# Side-chain swaps in a nanobody against ClpS

The target was ClpS, a bacterial adapter protein that delivers substrates to the ATP-dependent Clp protease.

Target sequence: MGATGRETEGAVSTAKKQQTRQPSMYKVLLHNDDYTTMDFVVMILEKIFHKSITEASQIMLNVHEQGRGVAGVYPRDVAETKMILVYDLARQNEYPLKCSLEKD

Starting nanobody sequence: QVQLQESGGGLVQAGGSLRLSCAASERTFNLILVGWYRQAPGKEREFVATILDDGLTHYADSVKGRFTISRDNAKNTVYLQMNSLKPEDTAVYYCAADVIEDDHIELYWGQGTQVTVSS

Computed backbone of the complex, before any changes:
């Protein structure tokens, strides 16, 4: 067993590889529903996406009024991480808040 | 440009342990949300673990119970304690973090540290 594709001769000249492998960027979207409170959405935006109260409030209004709002734009791995944290917090508070990714 | 610096990688036998560190190049910058990711040769980069500034954590299923992410806010450093290492854990490990820089929040990536687990 074991992938023999573990090659380390290209083992990371760290800065060079990061620069040559810019990943695609993804929007993290929050979706409106009838049960998640506006205050919870603002808290998510402040805690996970570190938005100011003013910006978080504007994004929350976009979610409420337009059905969805962009919480931030990140490389895929980071966007997935933030989505995971949104679901963790929403589940802890028993909210059905949905979060998705869209290629930017 | 602020850069994150990983350290603590190396060669270890299966069953062994390593502790990775992730810190800003200048310690005056605050790490808020930190994630660890890994990429083995020929594979896509995958999520390992994450920690928020209040200590909320999440782990990939493949590492739960073996890896522990923690942070020392006084040192503005995040650690990944990797126990019970398996050959499958061999990869370059990267940290990525939301960093407060004055009044701005920016996403930064580390340069990666090699972890090699020999059987």

The site on ClpS was mostly helical, comprising Lys47, Ile48 and a face running from Arg76 to Gln92, along with His50 in a loop and Pro75 in a strand. Numbering is sequential along each chain and follows no antibody scheme.

Each round made one swap in the parent sequence, meaning the best nanobody so far. All structures and outcomes were computed, and none was confirmed by experiment.

## 1. I32D

Mutant I32D had greatly diminished predicted binding. In CDR1, Ile32 had rested against target His50, and with aspartate no reliable complex emerged. The histidine ring probably favored a nonpolar neighbor here.

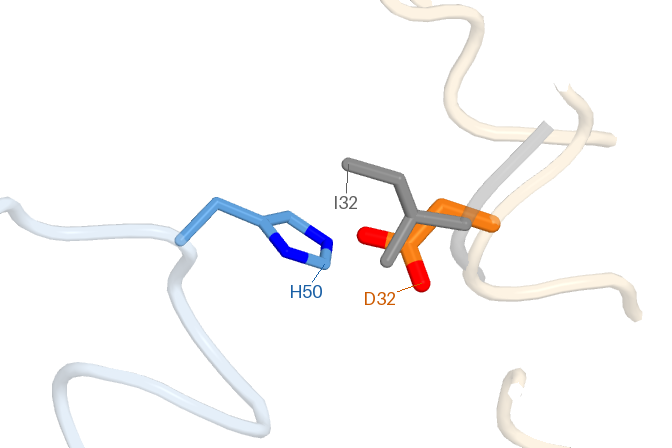
I32D beside target His50, with the old side chain in gray, the new one in orange and target residues in blue. Only one of the repeated predictions is pictured each time, with dashes for its possible hydrogen bonds; only those that persist from model to model count as bonds in the text.

## 2. L33I

The predicted effect of L33I was stronger binding. In CDR1, Leu33 had touched target Lys82 and Leu85. Isoleucine kept Leu85 and exchanged Lys82 for Ile48 and His50, so branching nearer the backbone may have fitted this patch better.

The pose shifted: binder Phe47 left target Thr81, while target Arg76 gained a salt bridge with binder Glu44 and a backbone hydrogen bond with binder Arg45. This variant became the parent sequence.

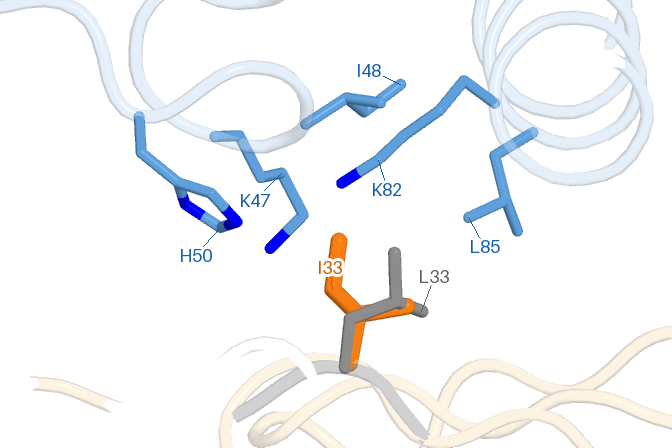
L33I with target Lys47, Ile48, His50, Lys82 and Leu85, the old binder overlaid on the new pose.

## 3. D54Y

Built from the new parent sequence, D54Y was predicted to be a much weaker binder. Asp54 in CDR2 had formed a salt bridge with target Lys47, whereas the variant could not be placed with confidence. Replacing that charge with a bulky neutral ring plausibly caused the drop.

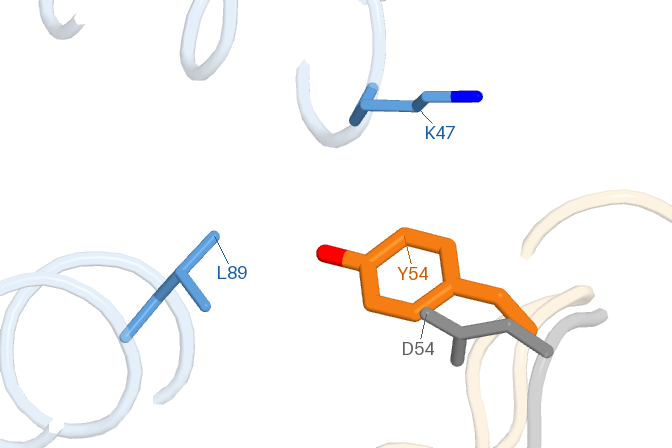
D54Y with target Lys47 and Leu89.

## 4. E106R

For mutant E106R, modelled binding fell sharply. Glu106 in CDR3 had made no consistent target contact, yet arginine left the binding mode uncertain. The charge reversal may have mattered, but the contacts offered no explanation.

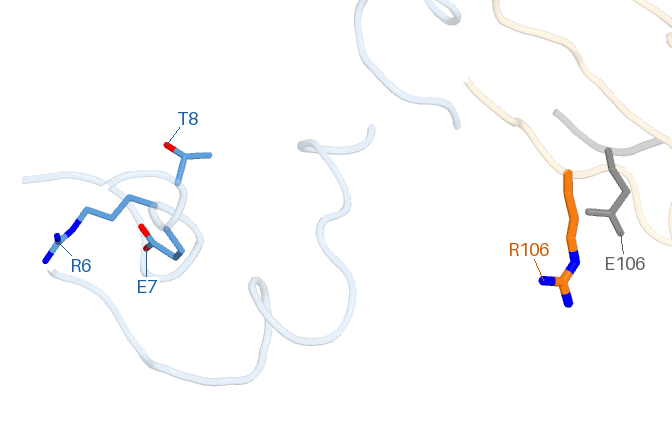
E106R with target Arg6, Glu7 and Thr8.

## 5. D98T

The expected effect of D98T was much weaker binding. Asp98 in CDR3 had lain against target His50, hydrogen-bonded to it and formed a salt bridge with target Lys82. Threonine gave no dependable complex, perhaps because its hydroxyl could not replace the carboxylate's charge.

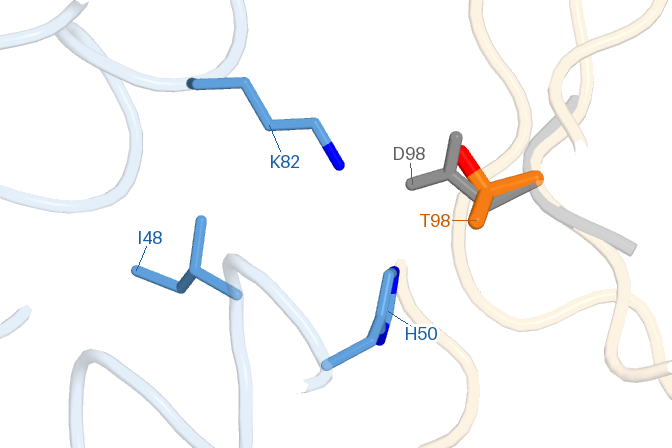
D98T overlaid on the parent pose, with target Ile48, His50 and Lys82.

## 6. D98E

The D98E variant was computed to bind more weakly than the parent sequence. Glutamate kept the salt bridge to target Lys82 but lost His50. As the pose moved, binder Ile33 left target Leu85, and binder Arg45 lost its backbone hydrogen bond to target Arg76 and its packing against Asp77. The extra methylene apparently spoiled the geometry despite the conserved charge.

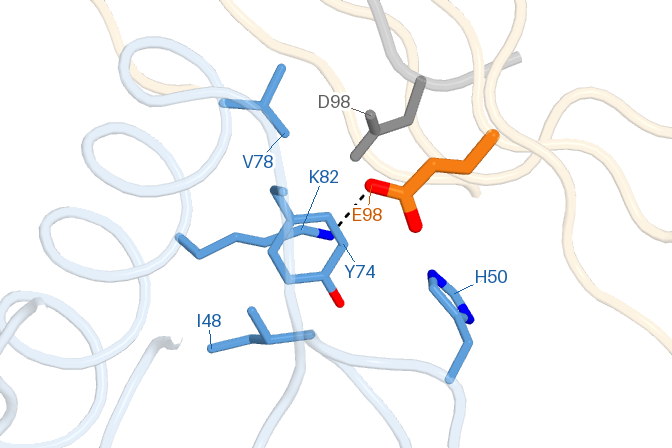
D98E among target Ile48, His50, Tyr74, Val78 and Lys82.

## 7. L107N

Mutant L107N showed diminished predicted binding. Leu107 in CDR3 had covered target Pro75 and Val78. Asparagine retained only Val78, although binder Trp109 picked up target Asp77. A polar amide seemed a poorer match for this nonpolar patch.

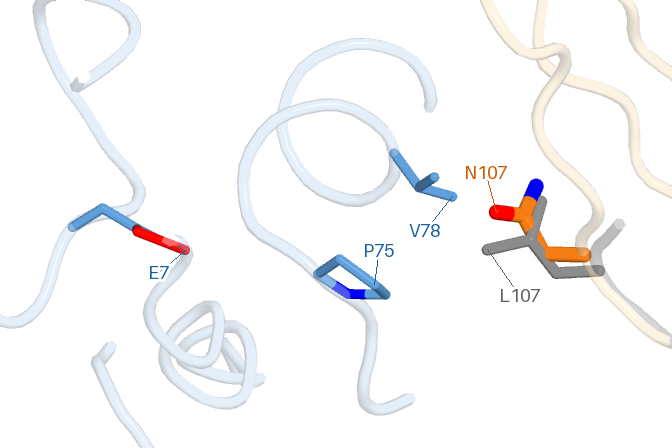
L107N with target Glu7, Pro75 and Val78.

## 8. L107A

The modelled result of L107A was a large loss of binding. Where leucine had spanned target Pro75 and Val78, alanine yielded no trustworthy pose. A methyl group was presumably too small to fill the space.

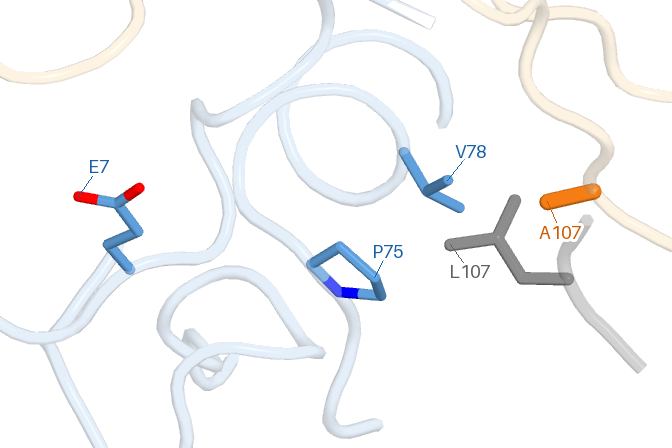
L107A with target Glu7, Pro75 and Val78.

## 9. L56T

Made from the same parent sequence, L56T was the weaker binder in the prediction. Leu56 in CDR2 had leaned on target Leu89, but threonine found no lasting partner, probably being too short and polar. The pose shifted, bringing binder Phe47 onto target Thr81 and breaking binder Arg45's backbone hydrogen bond to target Arg76.

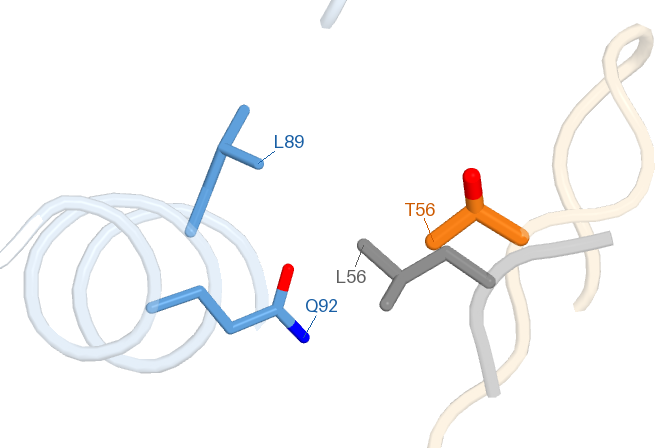
L56T with target Leu89 and Gln92.

## 10. D98Y

In mutant D98Y, computed binding was greatly reduced. No well-defined complex formed once tyrosine replaced the aspartate that had engaged target His50 and Lys82. The large, uncharged ring likely suited neither the spacing nor the lysine's charge.

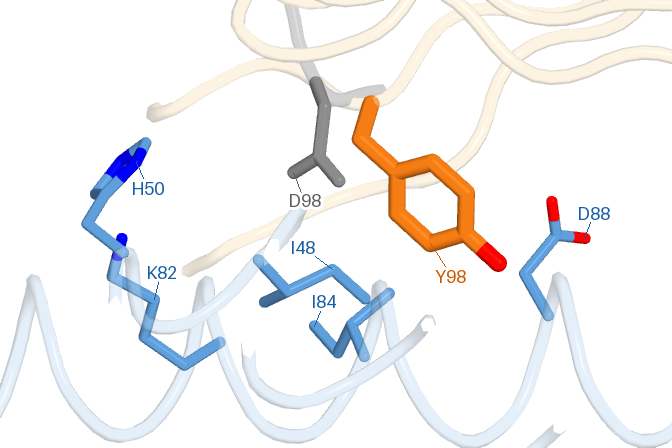
D98Y with target Ile48, His50, Lys82, Ile84 and Asp88.

## 11. L107D

The predicted effect of L107D was far weaker binding. Leucine's contact with target Pro75 and Val78 gave way to an uncertain pose. Aspartate fared worse than the similarly sized asparagine, suggesting an added cost for placing charge against nonpolar side chains.

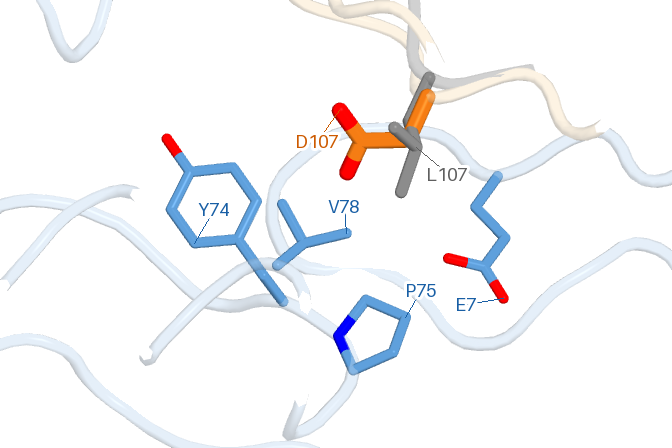
L107D overlaid on the parent pose, with target Glu7, Tyr74, Pro75 and Val78.

## 12. L52W

Against the parent sequence, the L52W variant was modelled as a far weaker binder. Leu52 in CDR2 had nestled against target Lys47 and Leu85, and tryptophan produced no convincing arrangement. Both side chains are hydrophobic, so the indole's bulk was the probable problem.

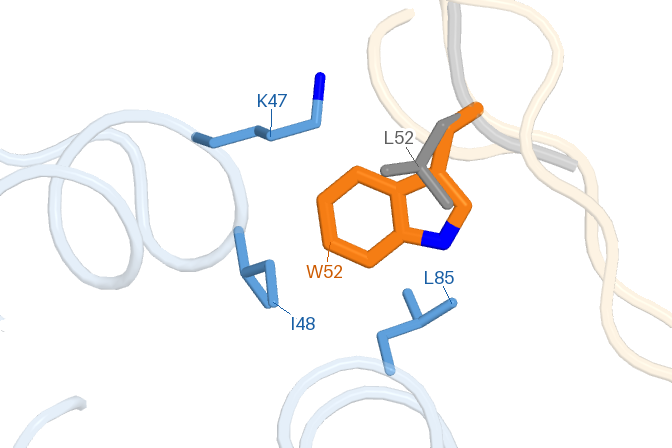
L52W overlaid on the parent pose, with target Lys47, Ile48 and Leu85.

## 13. T50A

Mutant T50A had lower predicted affinity. Thr50 in CDR2 had sat against target Thr81 and Leu85, which alanine only grazed, suggesting an underfilled interface. Binder Phe47 gained contact with target Thr81, while binder Arg45 lost its backbone hydrogen bond to target Arg76.

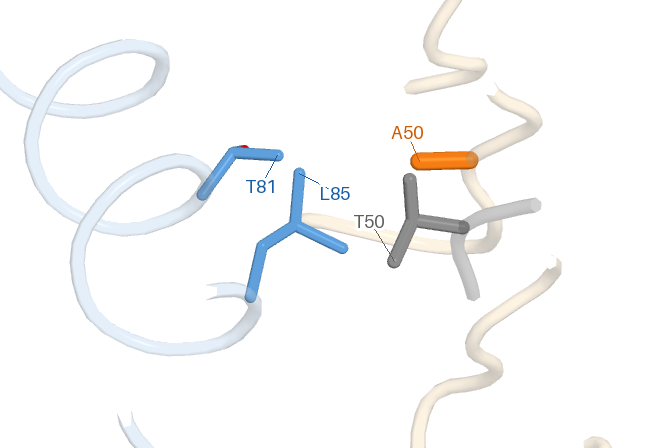
T50A with target Thr81 and Leu85.

## 14. E106L

The E106L swap was expected to weaken binding. Glutamate had lacked a stable partner, whereas leucine reached target Thr8. Again binder Phe47 met target Thr81, and binder Arg45's backbone hydrogen bond to target Arg76 disappeared. Since removing the negative charge hurt and reversing it hurt more, Glu106 may have helped through longer-range electrostatics.

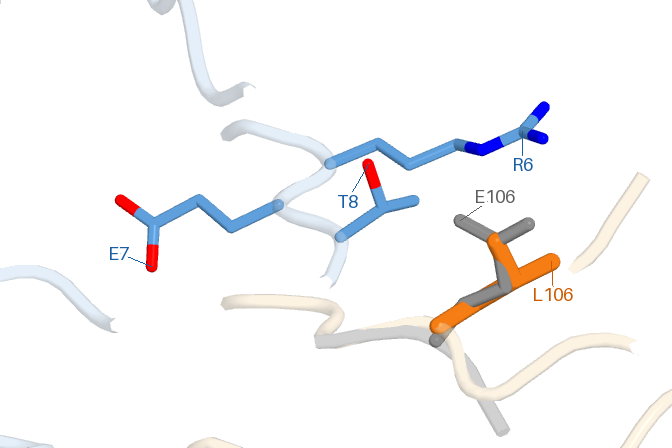
E106L with target Arg6, Glu7 and Thr8.

## 15. Y108A

Built from the parent sequence, Y108A was predicted to be a much stronger binder. Neither tyrosine nor alanine at this CDR3 position touched the target consistently, so contacts did not explain the gain. Removing the ring might have helped the loop settle. This variant, carrying L33I and Y108A, became the parent sequence.

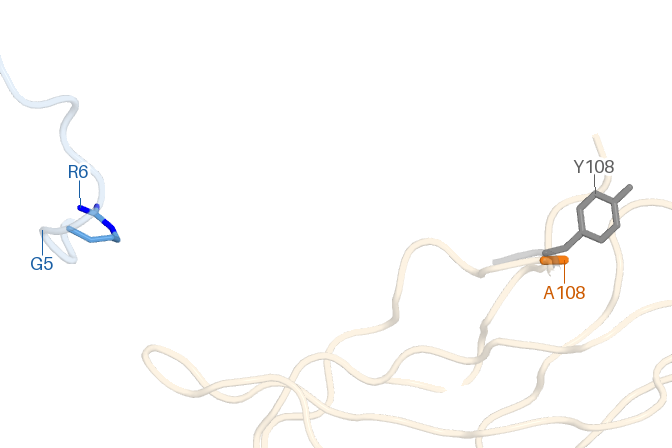
Y108A with target Gly5 and Arg6.

## 16. D98Q

For mutant D98Q, modelled binding dropped steeply. Asp98 had still held target His50 and Lys82 in the new parent sequence, and glutamine gave no reliable placement. Longer and neutral, it probably sacrificed both geometry and charge.

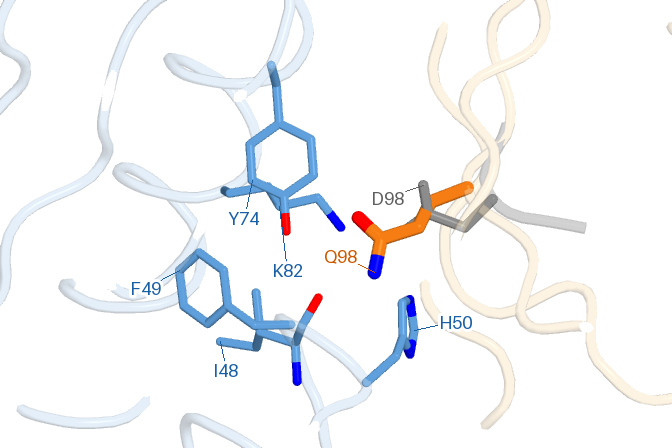
D98Q overlaid on the parent pose, with target Ile48, Phe49, His50, Tyr74 and Lys82.

## 17. D98I

The expected consequence of D98I was much weaker binding. The complex was poorly defined, plausibly because a hydrocarbon side chain could supply neither aspartate's hydrogen bond to target His50 nor its salt bridge to target Lys82.

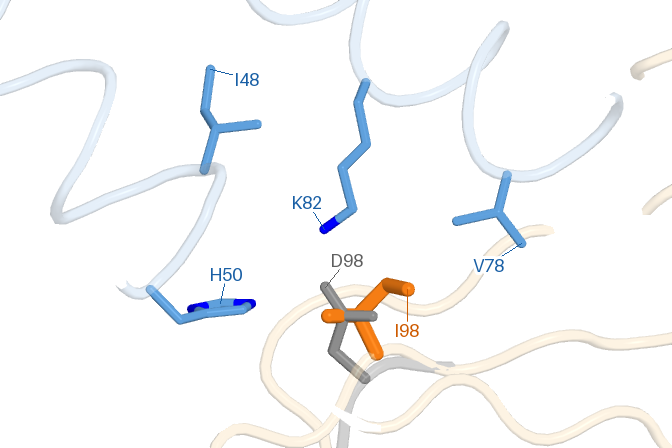
D98I overlaid on the parent pose, with target Ile48, His50, Val78 and Lys82.

## 18. I105L

The I105L variant was computed to bind far more weakly than the parent sequence. Both isomers at this CDR3 position contacted target His50, although the pose shifted. Branching may have mattered, but the contacts did not account for so large a loss.

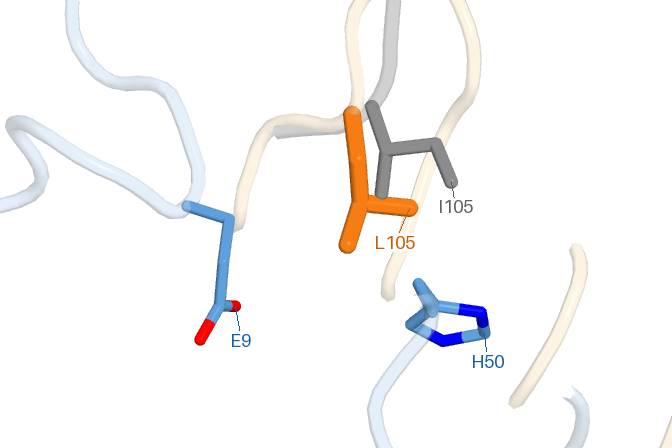
I105L with target Glu9 and His50, the old binder overlaid on the new pose.

## The best design and what ClpS favored

The top-ranked design carried L33I and Y108A. Its interface was modelled with confidence, and its predicted binding was far stronger than that of the start.

Final sequence: QVQLQESGGGLVQAGGSLRLSCAASERTFNLIIVGWYRQAPGKEREFVATILDDGLTHYADSVKGRFTISRDNAKNTVYLQMNSLKPEDTAVYYCAADVIEDDHIELAWGQGTQVTVSS

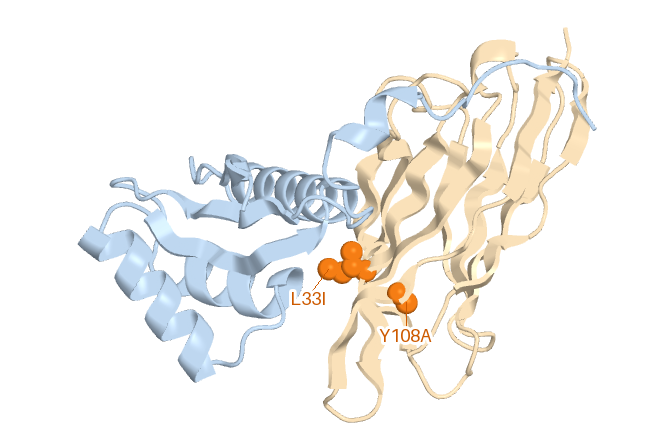
The whole final complex, with ClpS in pale blue, the nanobody in pale orange and the L33I and Y108A side chains as orange spheres.

The predictions favored precisely placed acids opposite the target's lysines: binder Asp54 for Lys47, and binder Asp98 for Lys82 and His50. Every replacement tried at position 98 ranked lower, even glutamate.

Around these, they favored closely fitted, branched side chains. Binder Ile32, Ile33 and Ile105 met target His50, with Ile33 also reaching Ile48 and Leu85. Binder Thr50 and Leu52 shared target Leu85, binder Leu56 covered target Leu89, and binder Leu107 covered target Pro75 and Val78. Without steady contacts of their own, glutamate was preferred at binder position 106 and alanine over tyrosine at 108.

Other final contacts went untested: binder Tyr37 with target Asp77 and Thr81, binder Arg45 with target Asp77, binder Phe47 with target Ile84, binder His58 with target Ile84 and Asp88, and binder Trp109 with target Val78.

In the binder, the predictions argued against removing the acids at 54, 98 or 106, adding polarity at 32, 56 or 107, trimming 50 or 107 to alanine, and putting tryptophan at 52. They also argued against treating leucine and isoleucine as interchangeable, since isoleucine ranked higher at both 33 and 105.